# Shaping a minibinder against a DUF5808 domain-containing protein

Target, from the Terrabacteria group (possibly one domain of the protein): MRRMSFLRMLPRLIGFGLLAAAVVQEMRKPAPARTWNGKVAGFVPYDLRLPTLHRLRDAYYNPTNSNLFTPQPFGVGWTINFATVYRFLRGLSERATEGQRPPGR

Starting binder, 67 residues: QNEKEFLIFIAILKTAKKIFEKLIDLVIKYADDDDGDEEEFERKVEEILEEAYEDFEFLEKIIKANQ

Modelled complex:
Amino acid sequence: MRRMSFLRMLPRLIGFGLLAAAVVQEMRKPAPARTWNGKVAGFVPYDLRLPTLHRLRDAYYNPTNSNLFTPQPFGVGWTINFATVYRFLRGLSERATEGQRPPGR
Amino acid sequence: QNEKEFLIFIAILKTAKKIFEKLIDLVIKYADDDDGDEEEFERKVEEILEEAYEDFEFLEKIIKANQ
Repeated sequence: MRRMSFLRMLPRLIGFGLLAAAVVQEMRKPAPARTWNGKVAGFVPYDLRLPTLHRLRDAYYNPTNSNLFTPQPFGVGWTINFATVYRFLRGLSERATEGQRPPGR
Repeated sequence: QNEKEFLIFIAILKTAKKIFEKLIDLVIKYADDDDGDEEEFERKVEEILEEAYEDFEFLEKIIKANQ
């Protein structure tokens, strides 16, 4: 009956494994070379520094960045740039109302 | 020992989940508004991010207090 939770467990296991790999990768470096950010497995971004407000903005709401996916400001992998989501949804809303809009005045 | 590290990790995950949930709700609300106030939307986004930053700053204090 509880085998259905496998799909919810798998992303957590992958995320933990990548996090552990990122920590090991940093610890293998000499102490002055440890930046605690970079890429693991060749392409997965990680950032294990405590985020600044600037990095939170860059990750979650960067209106100058057209990419939907941005590196996590803390953790491993990507998150969503909600400025891109907002612009997309506004575009859909404007298109949906164009046919209902009164003729130009 | 590992209990403290686990609890800090869980707190970070809860903060990330909270940020995501608040932003998605906010975007849906303001994107669907015919007369959407973009300035108010951006102000509320900034409030959410500032609250999240304060949560991370609090976690930093806890980490330093346990050293």

The site is largely hydrophobic. The target's helices supply L53, L56, Y60, F82 and Y86, its loops add L50, P51, Y61 and F74, and R57, R87 and R90 bring positive charge. The binder lays two helices across this surface. All structures and binding effects here are computed estimates, untested by experiment.

Each candidate carries replacements in the binder and is compared with the baseline, the best design so far.

## Target Y86 and the binder's second helix

The first candidate is Y30M, at a first-helix tyrosine that only grazes target Y86 and R90. Computed binding goes up, and M30 enters the baseline. Methionine is just as peripheral, but binder I12 gains target L50, L13 gains F74, and D37 makes a backbone hydrogen bond to Y86, while E42 loses its hydrogen bond to Y61. The benefit may come from the binder settling differently.

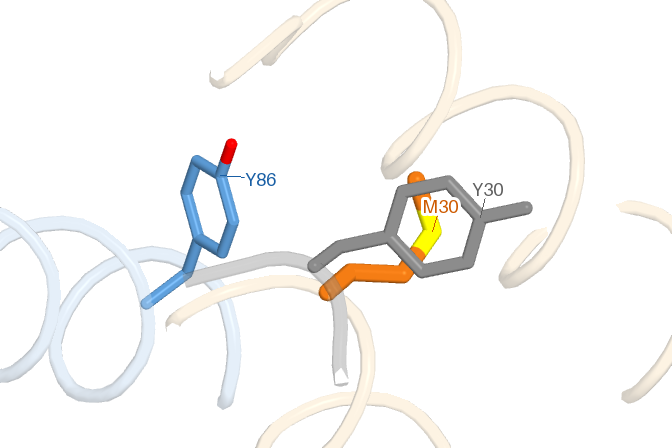
Y30M beside target Y86, with the old side chain gray, the new one orange and target residues blue. Each close-up shows one of several predicted models, with close polar atoms joined by dashes; the text counts only contacts that most of the models share.

E46P/Y53F changes the second helix, where E46 forms a salt bridge with target R57 and Y53 packs on target T52 and L53. Computed binding drops sharply, and no reliable pose emerges. Proline removes the charge and tends to break helices, making it the likelier cause, though the lost tyrosine hydroxyl could also matter.

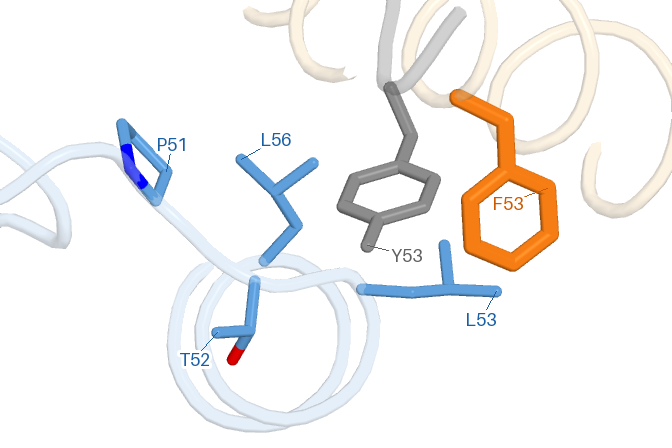
Y53F overlaid on the baseline pose, near target P51, T52, L53 and L56.

In D37V/F41R, loop residue D37 has the backbone hydrogen bond to target Y86, and second-helix F41 lies against target Y61, F82 and Y86. The result is a large fall in computed binding, with the placement uncertain. Arginine probably suits this aromatic cluster poorly, and valine may strain the loop.

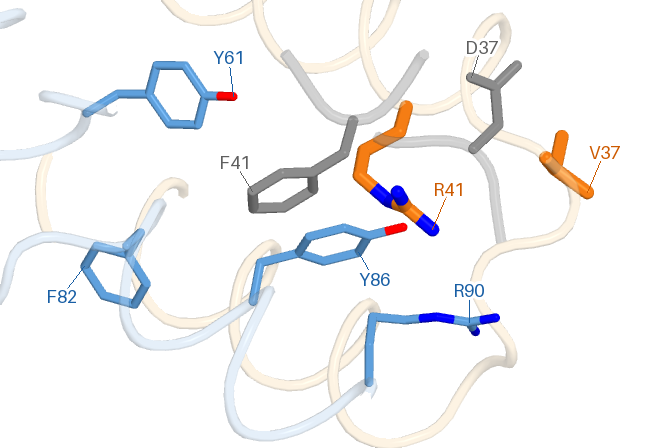
D37V/F41R overlaid on the baseline pose, with target Y61, F82, Y86 and R90.

E38D/F41L pairs that phenylalanine with nearby E38, which packs on target Y86 and R87 and forms a salt bridge with R87. Computed binding goes far down. D38 hydrogen-bonds to Y86 but loses R87, and L41 keeps only Y86. The binder's I12–L50 and D37–Y86 contacts also disappear. Both side chains may be too small to reach their former partners.

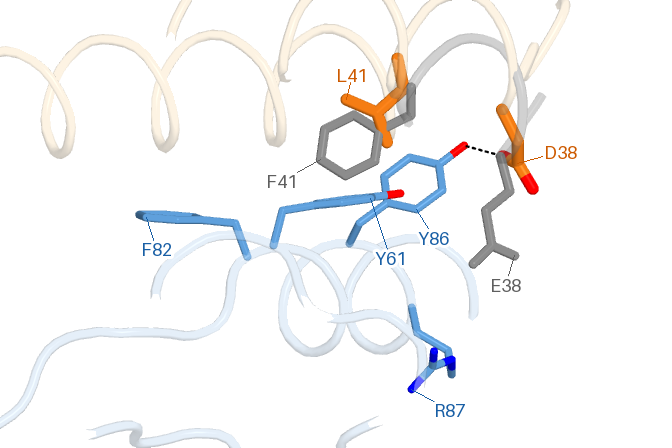
E38D/F41L with target Y61, F82, Y86 and R87.

I12F/F41Y alters the same phenylalanine along with first-helix I12, which touches target L50, P51 and F74. Computed binding falls steeply, leaving no dependable pose. A ring at 12 or a hydroxyl at 41 could crowd the interface, but their effects cannot be separated.

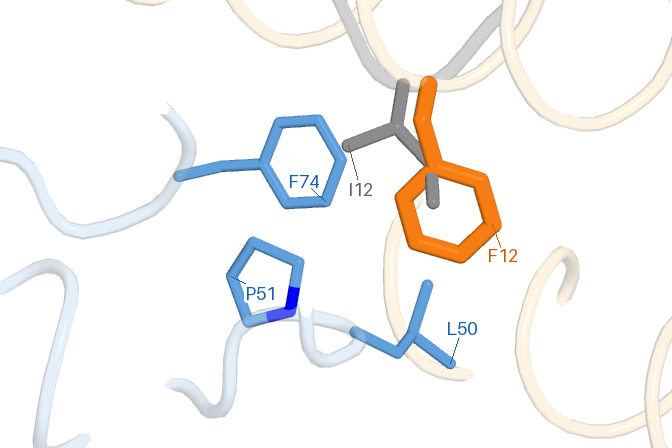
I12F overlaid on the baseline pose, near target L50, P51 and F74.

Next comes E38D alone, shortening the residue that meets target Y86 and R87. Computed binding is much lower and the pose is unresolved. Aspartate keeps the charge, so reach or its weaker helix preference probably matters. The earlier E38D/F41L loss therefore cannot be pinned on leucine.

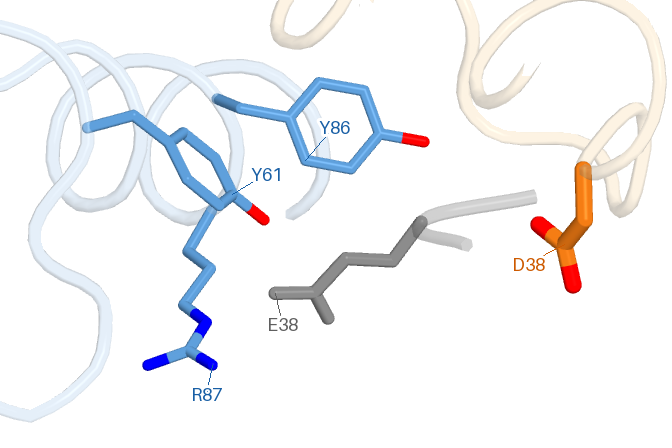
E38D overlaid on the baseline pose, with target Y61, Y86 and R87.

D33N/E38Y replaces that glutamate together with D33, which ends the first helix and has a backbone hydrogen bond to target R90. Down goes computed binding, by a wide margin, and the model finds no convincing placement. Removing negative charge beside the target's arginines is one plausible cause, and tyrosine's bulk is another.

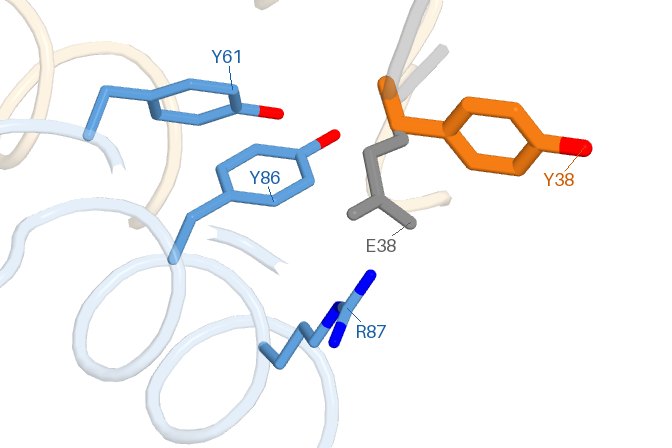
E38Y overlaid on the baseline pose, with target Y61, Y86 and R87.

## The target's hydrophobic face, from L50 to L89

L23M/D33F combines position 33, next to target R90, with first-helix L23, which rests on target Y60 and F82. Computed binding goes down. The binder shifts, M23 keeps only Y60, and F33 finds no lasting partner. Binder V27 loses target V85 and Y86, and A31 loses its backbone hydrogen bond to R90. Either replacement could be unseating this helix.

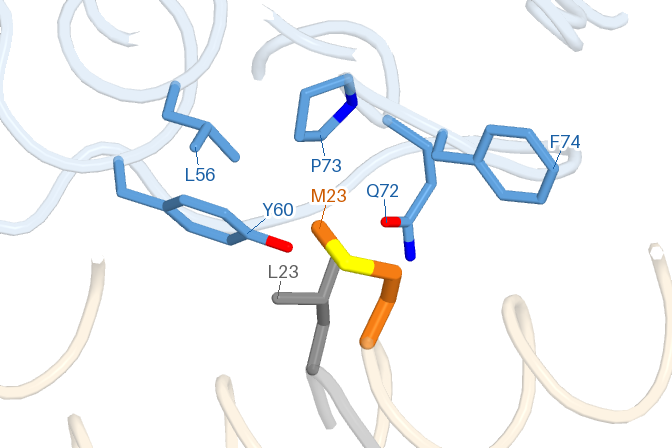
L23M with the old binder overlaid on the new pose, near target L56, Y60, Q72, P73 and F74.

V45E/F56W changes second-helix residues that pack on the target, V45 on Y61 and F56 on L50, P51 and L56. Computed binding suffers a large drop, without a trustworthy pose. Glutamate may bury a charge against Y61, while tryptophan may be too wide for its spot.

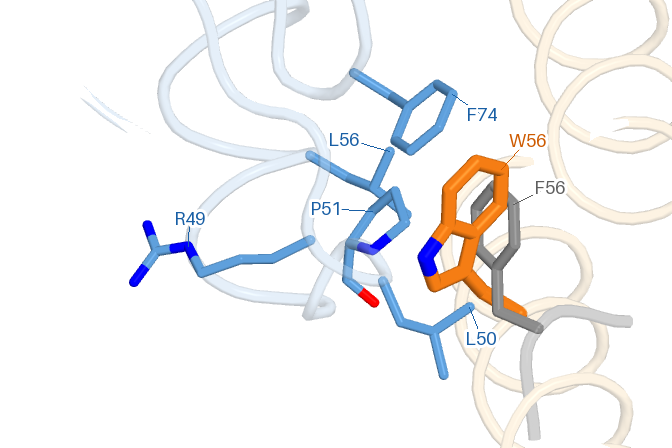
F56W overlaid on the baseline pose, with target R49, L50, P51, L56 and F74.

E38S/F41A trims the glutamate at target Y86 and R87 and the phenylalanine at target Y61, F82 and Y86. This takes computed binding far down and leaves the placement unclear. Such small side chains presumably give up both the charge pairing and the aromatic packing.

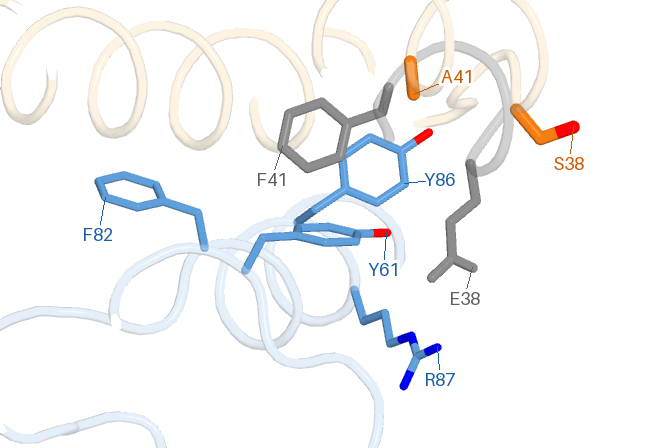
E38S/F41A overlaid on the baseline pose, with target Y61, F82, Y86 and R87.

In I19V/F56Y, first-helix I19 touches target Y60, and F56 lies on target L50, P51 and L56. Computed binding rises, and both replacements join M30 in the baseline. V19 still meets Y60, while Y56 keeps P51 and L56 but loses L50. Both preserve the general character of the old side chains, and the contacts do not explain the gain.

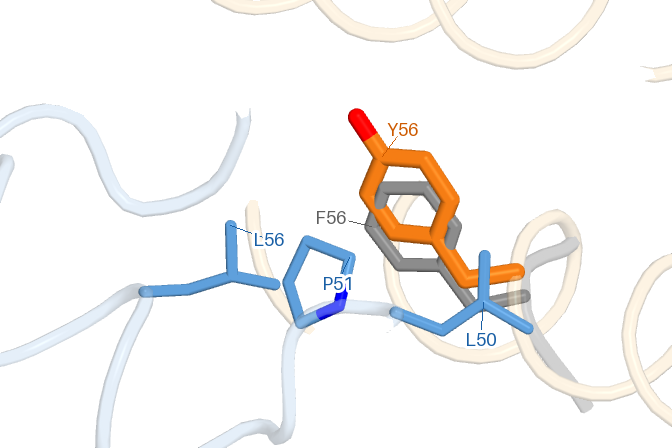
F56Y with target L50, P51 and L56.

I12K/V27L acts at opposite ends of the first helix's contact face. I12 now touches target L50 and F74, and V27 touches target F82, V85 and Y86. Computed binding goes up, so the pair is carried forward. L27 keeps valine's partners and reaches L89, while K12 retains only F74. Binder F9 gains target L48 and Y56 gains F74, but A31 loses L89, and the backbone hydrogen bonds from A31 and D33 to R90 vanish. Leucine may fill the hydrophobic patch better, though lysine could share the credit.

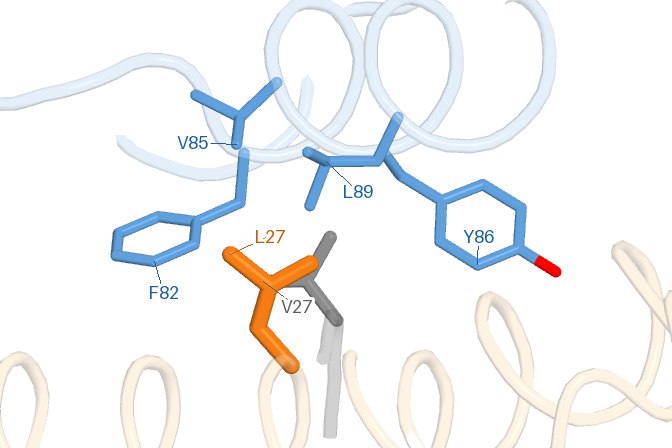
V27L with target F82, V85, Y86 and L89.

## The binder's loop and the contacts at target F74 and Y60

G36A adds a methyl group to a loop glycine that only brushes target Y86 and R90. Computed binding holds about level, and the baseline keeps glycine. Alanine makes the same marginal contact, apparently adding little.

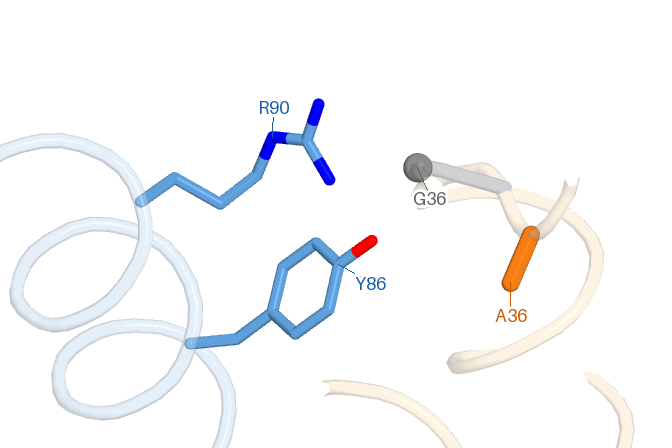
G36A near target Y86 and R90.

L13Q/K17F changes first-helix L13, which packs on target F74, and K17, which has no persistent target partner. Computed binding declines. Q13 still touches F74, and F17 stays unengaged. A polar amide is probably a poorer match for the ring than leucine, although F17 may contribute.

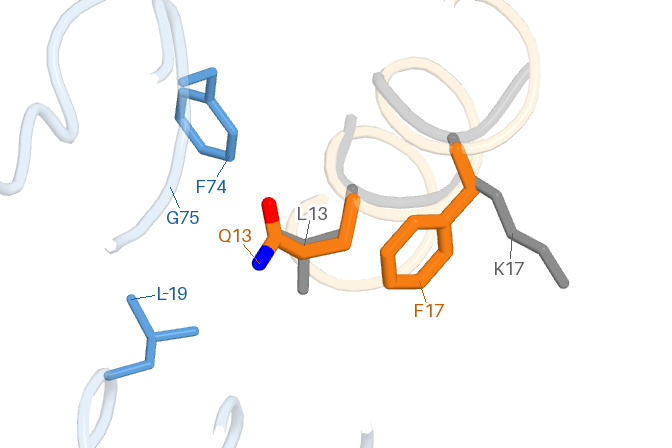
L13Q/K17F with target L19, F74 and G75.

L13Q/K14S replaces the same leucine on target F74, this time with K14, another residue lacking a stable target contact. Computed binding goes down a long way. Q13 remains on F74 and S14 gains nothing. The shared glutamine is suspect, and serine's low helix preference might explain the deeper loss.

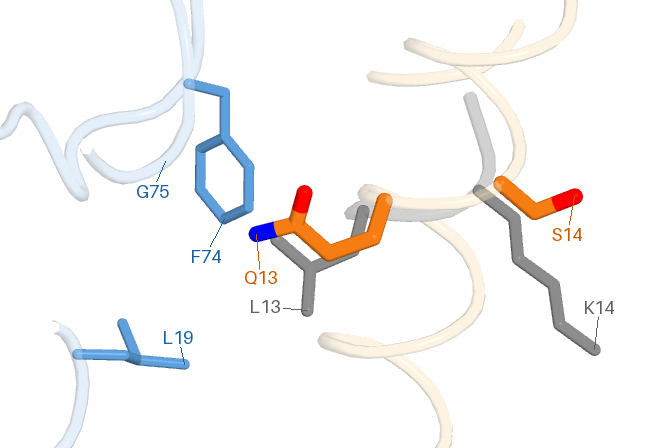
L13Q/K14S with target L19, F74 and G75.

V19R replaces the valine lying against target Y60. A steep fall in computed binding follows, with no credible pose. Isoleucine and valine both fit here, suggesting a compact nonpolar space that cannot take a long, charged side chain.

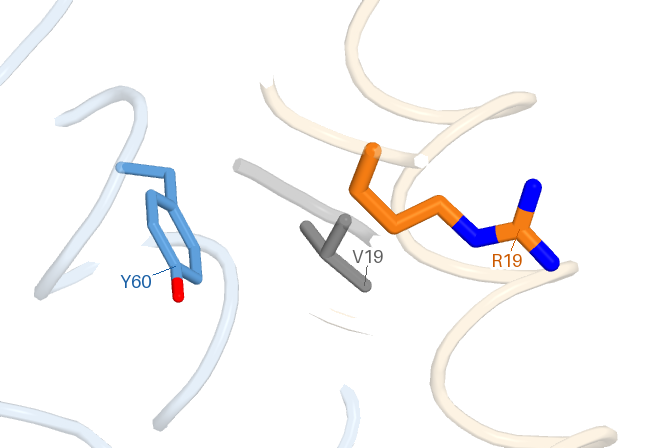
V19R overlaid on the baseline pose, beside target Y60.

L49V shortens a second-helix leucine that packs on target R57 and Y60. Computed binding ends up far lower, and the placement is uncertain. Valine stays hydrophobic but has less reach and favors helices less, so it may leave a gap or weaken the helix.

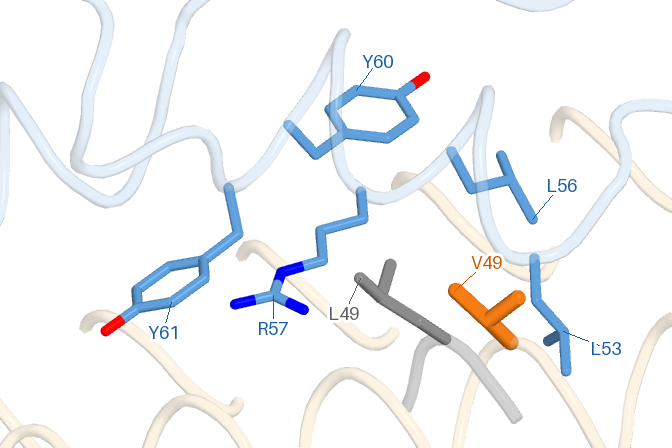
L49V overlaid on the baseline pose, with target L53, L56, R57, Y60 and Y61.

L13F puts a ring in place of the leucine on target F74. Computed binding is essentially unchanged, and L13 stays. F13 keeps F74 and adds target L19 and G75. Binder E46 gains packing on target R57 and Y56 regains L50, while F9 loses L48. The broader contact brings no clear net benefit, but suggests room for a larger nonpolar residue.

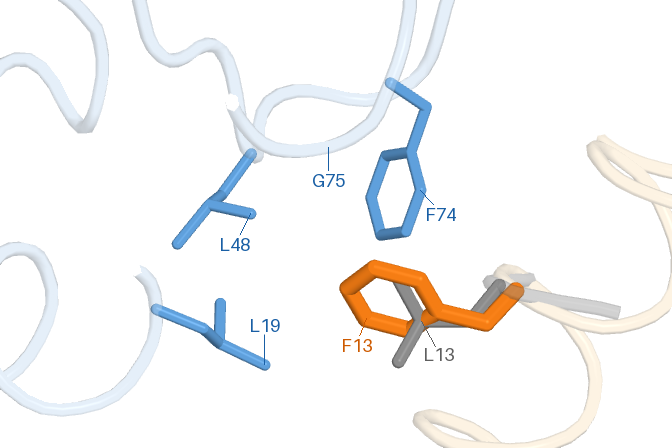
L13F with target L19, L48, F74 and G75.

## The whole interface

The best design carries I12K/I19V/V27L/Y30M/F56Y. Its computed binding is far above the start's, and its interface is confidently modeled.

Final sequence: QNEKEFLIFIAKLKTAKKVFEKLIDLLIKMADDDDGDEEEFERKVEEILEEAYEDYEFLEKIIKANQ

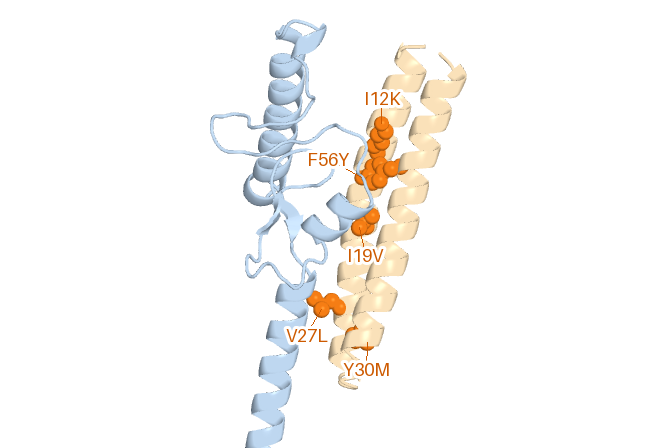
The final complex, with the target pale blue, the binder pale orange and side chains that differ from the start as orange spheres.

The predictions favor a continuous nonpolar face on the binder's first helix. Position 19 suits a compact side chain against target Y60, while F20, L23, I24 and L27 cover target F82, with L27 extending to L89. Target F74 is met by binder F9, the lysine at 12, and leucine or phenylalanine at 13. At the rim, methionine is preferred to tyrosine at binder position 30.

On the second helix, the predictions favor keeping F41 and V45 on target Y61, L49 on target R57 and Y60, and phenylalanine or tyrosine at 56 on target P51. Binder E46 pairs with target R57. Glutamate is also preferred at 38, although the final model shows it packing on target Y86 without the R87 salt bridge.

They weigh against R19, D38 and V49 in the binder, each tested alone. Evidence from paired replacements also discourages glutamine at 13, proline at 46, a charge at 45 and any of the tested substitutes for F41. Hydrogen bonds to target R90 appear dispensable, and extra contacts alone do not ensure higher computed binding.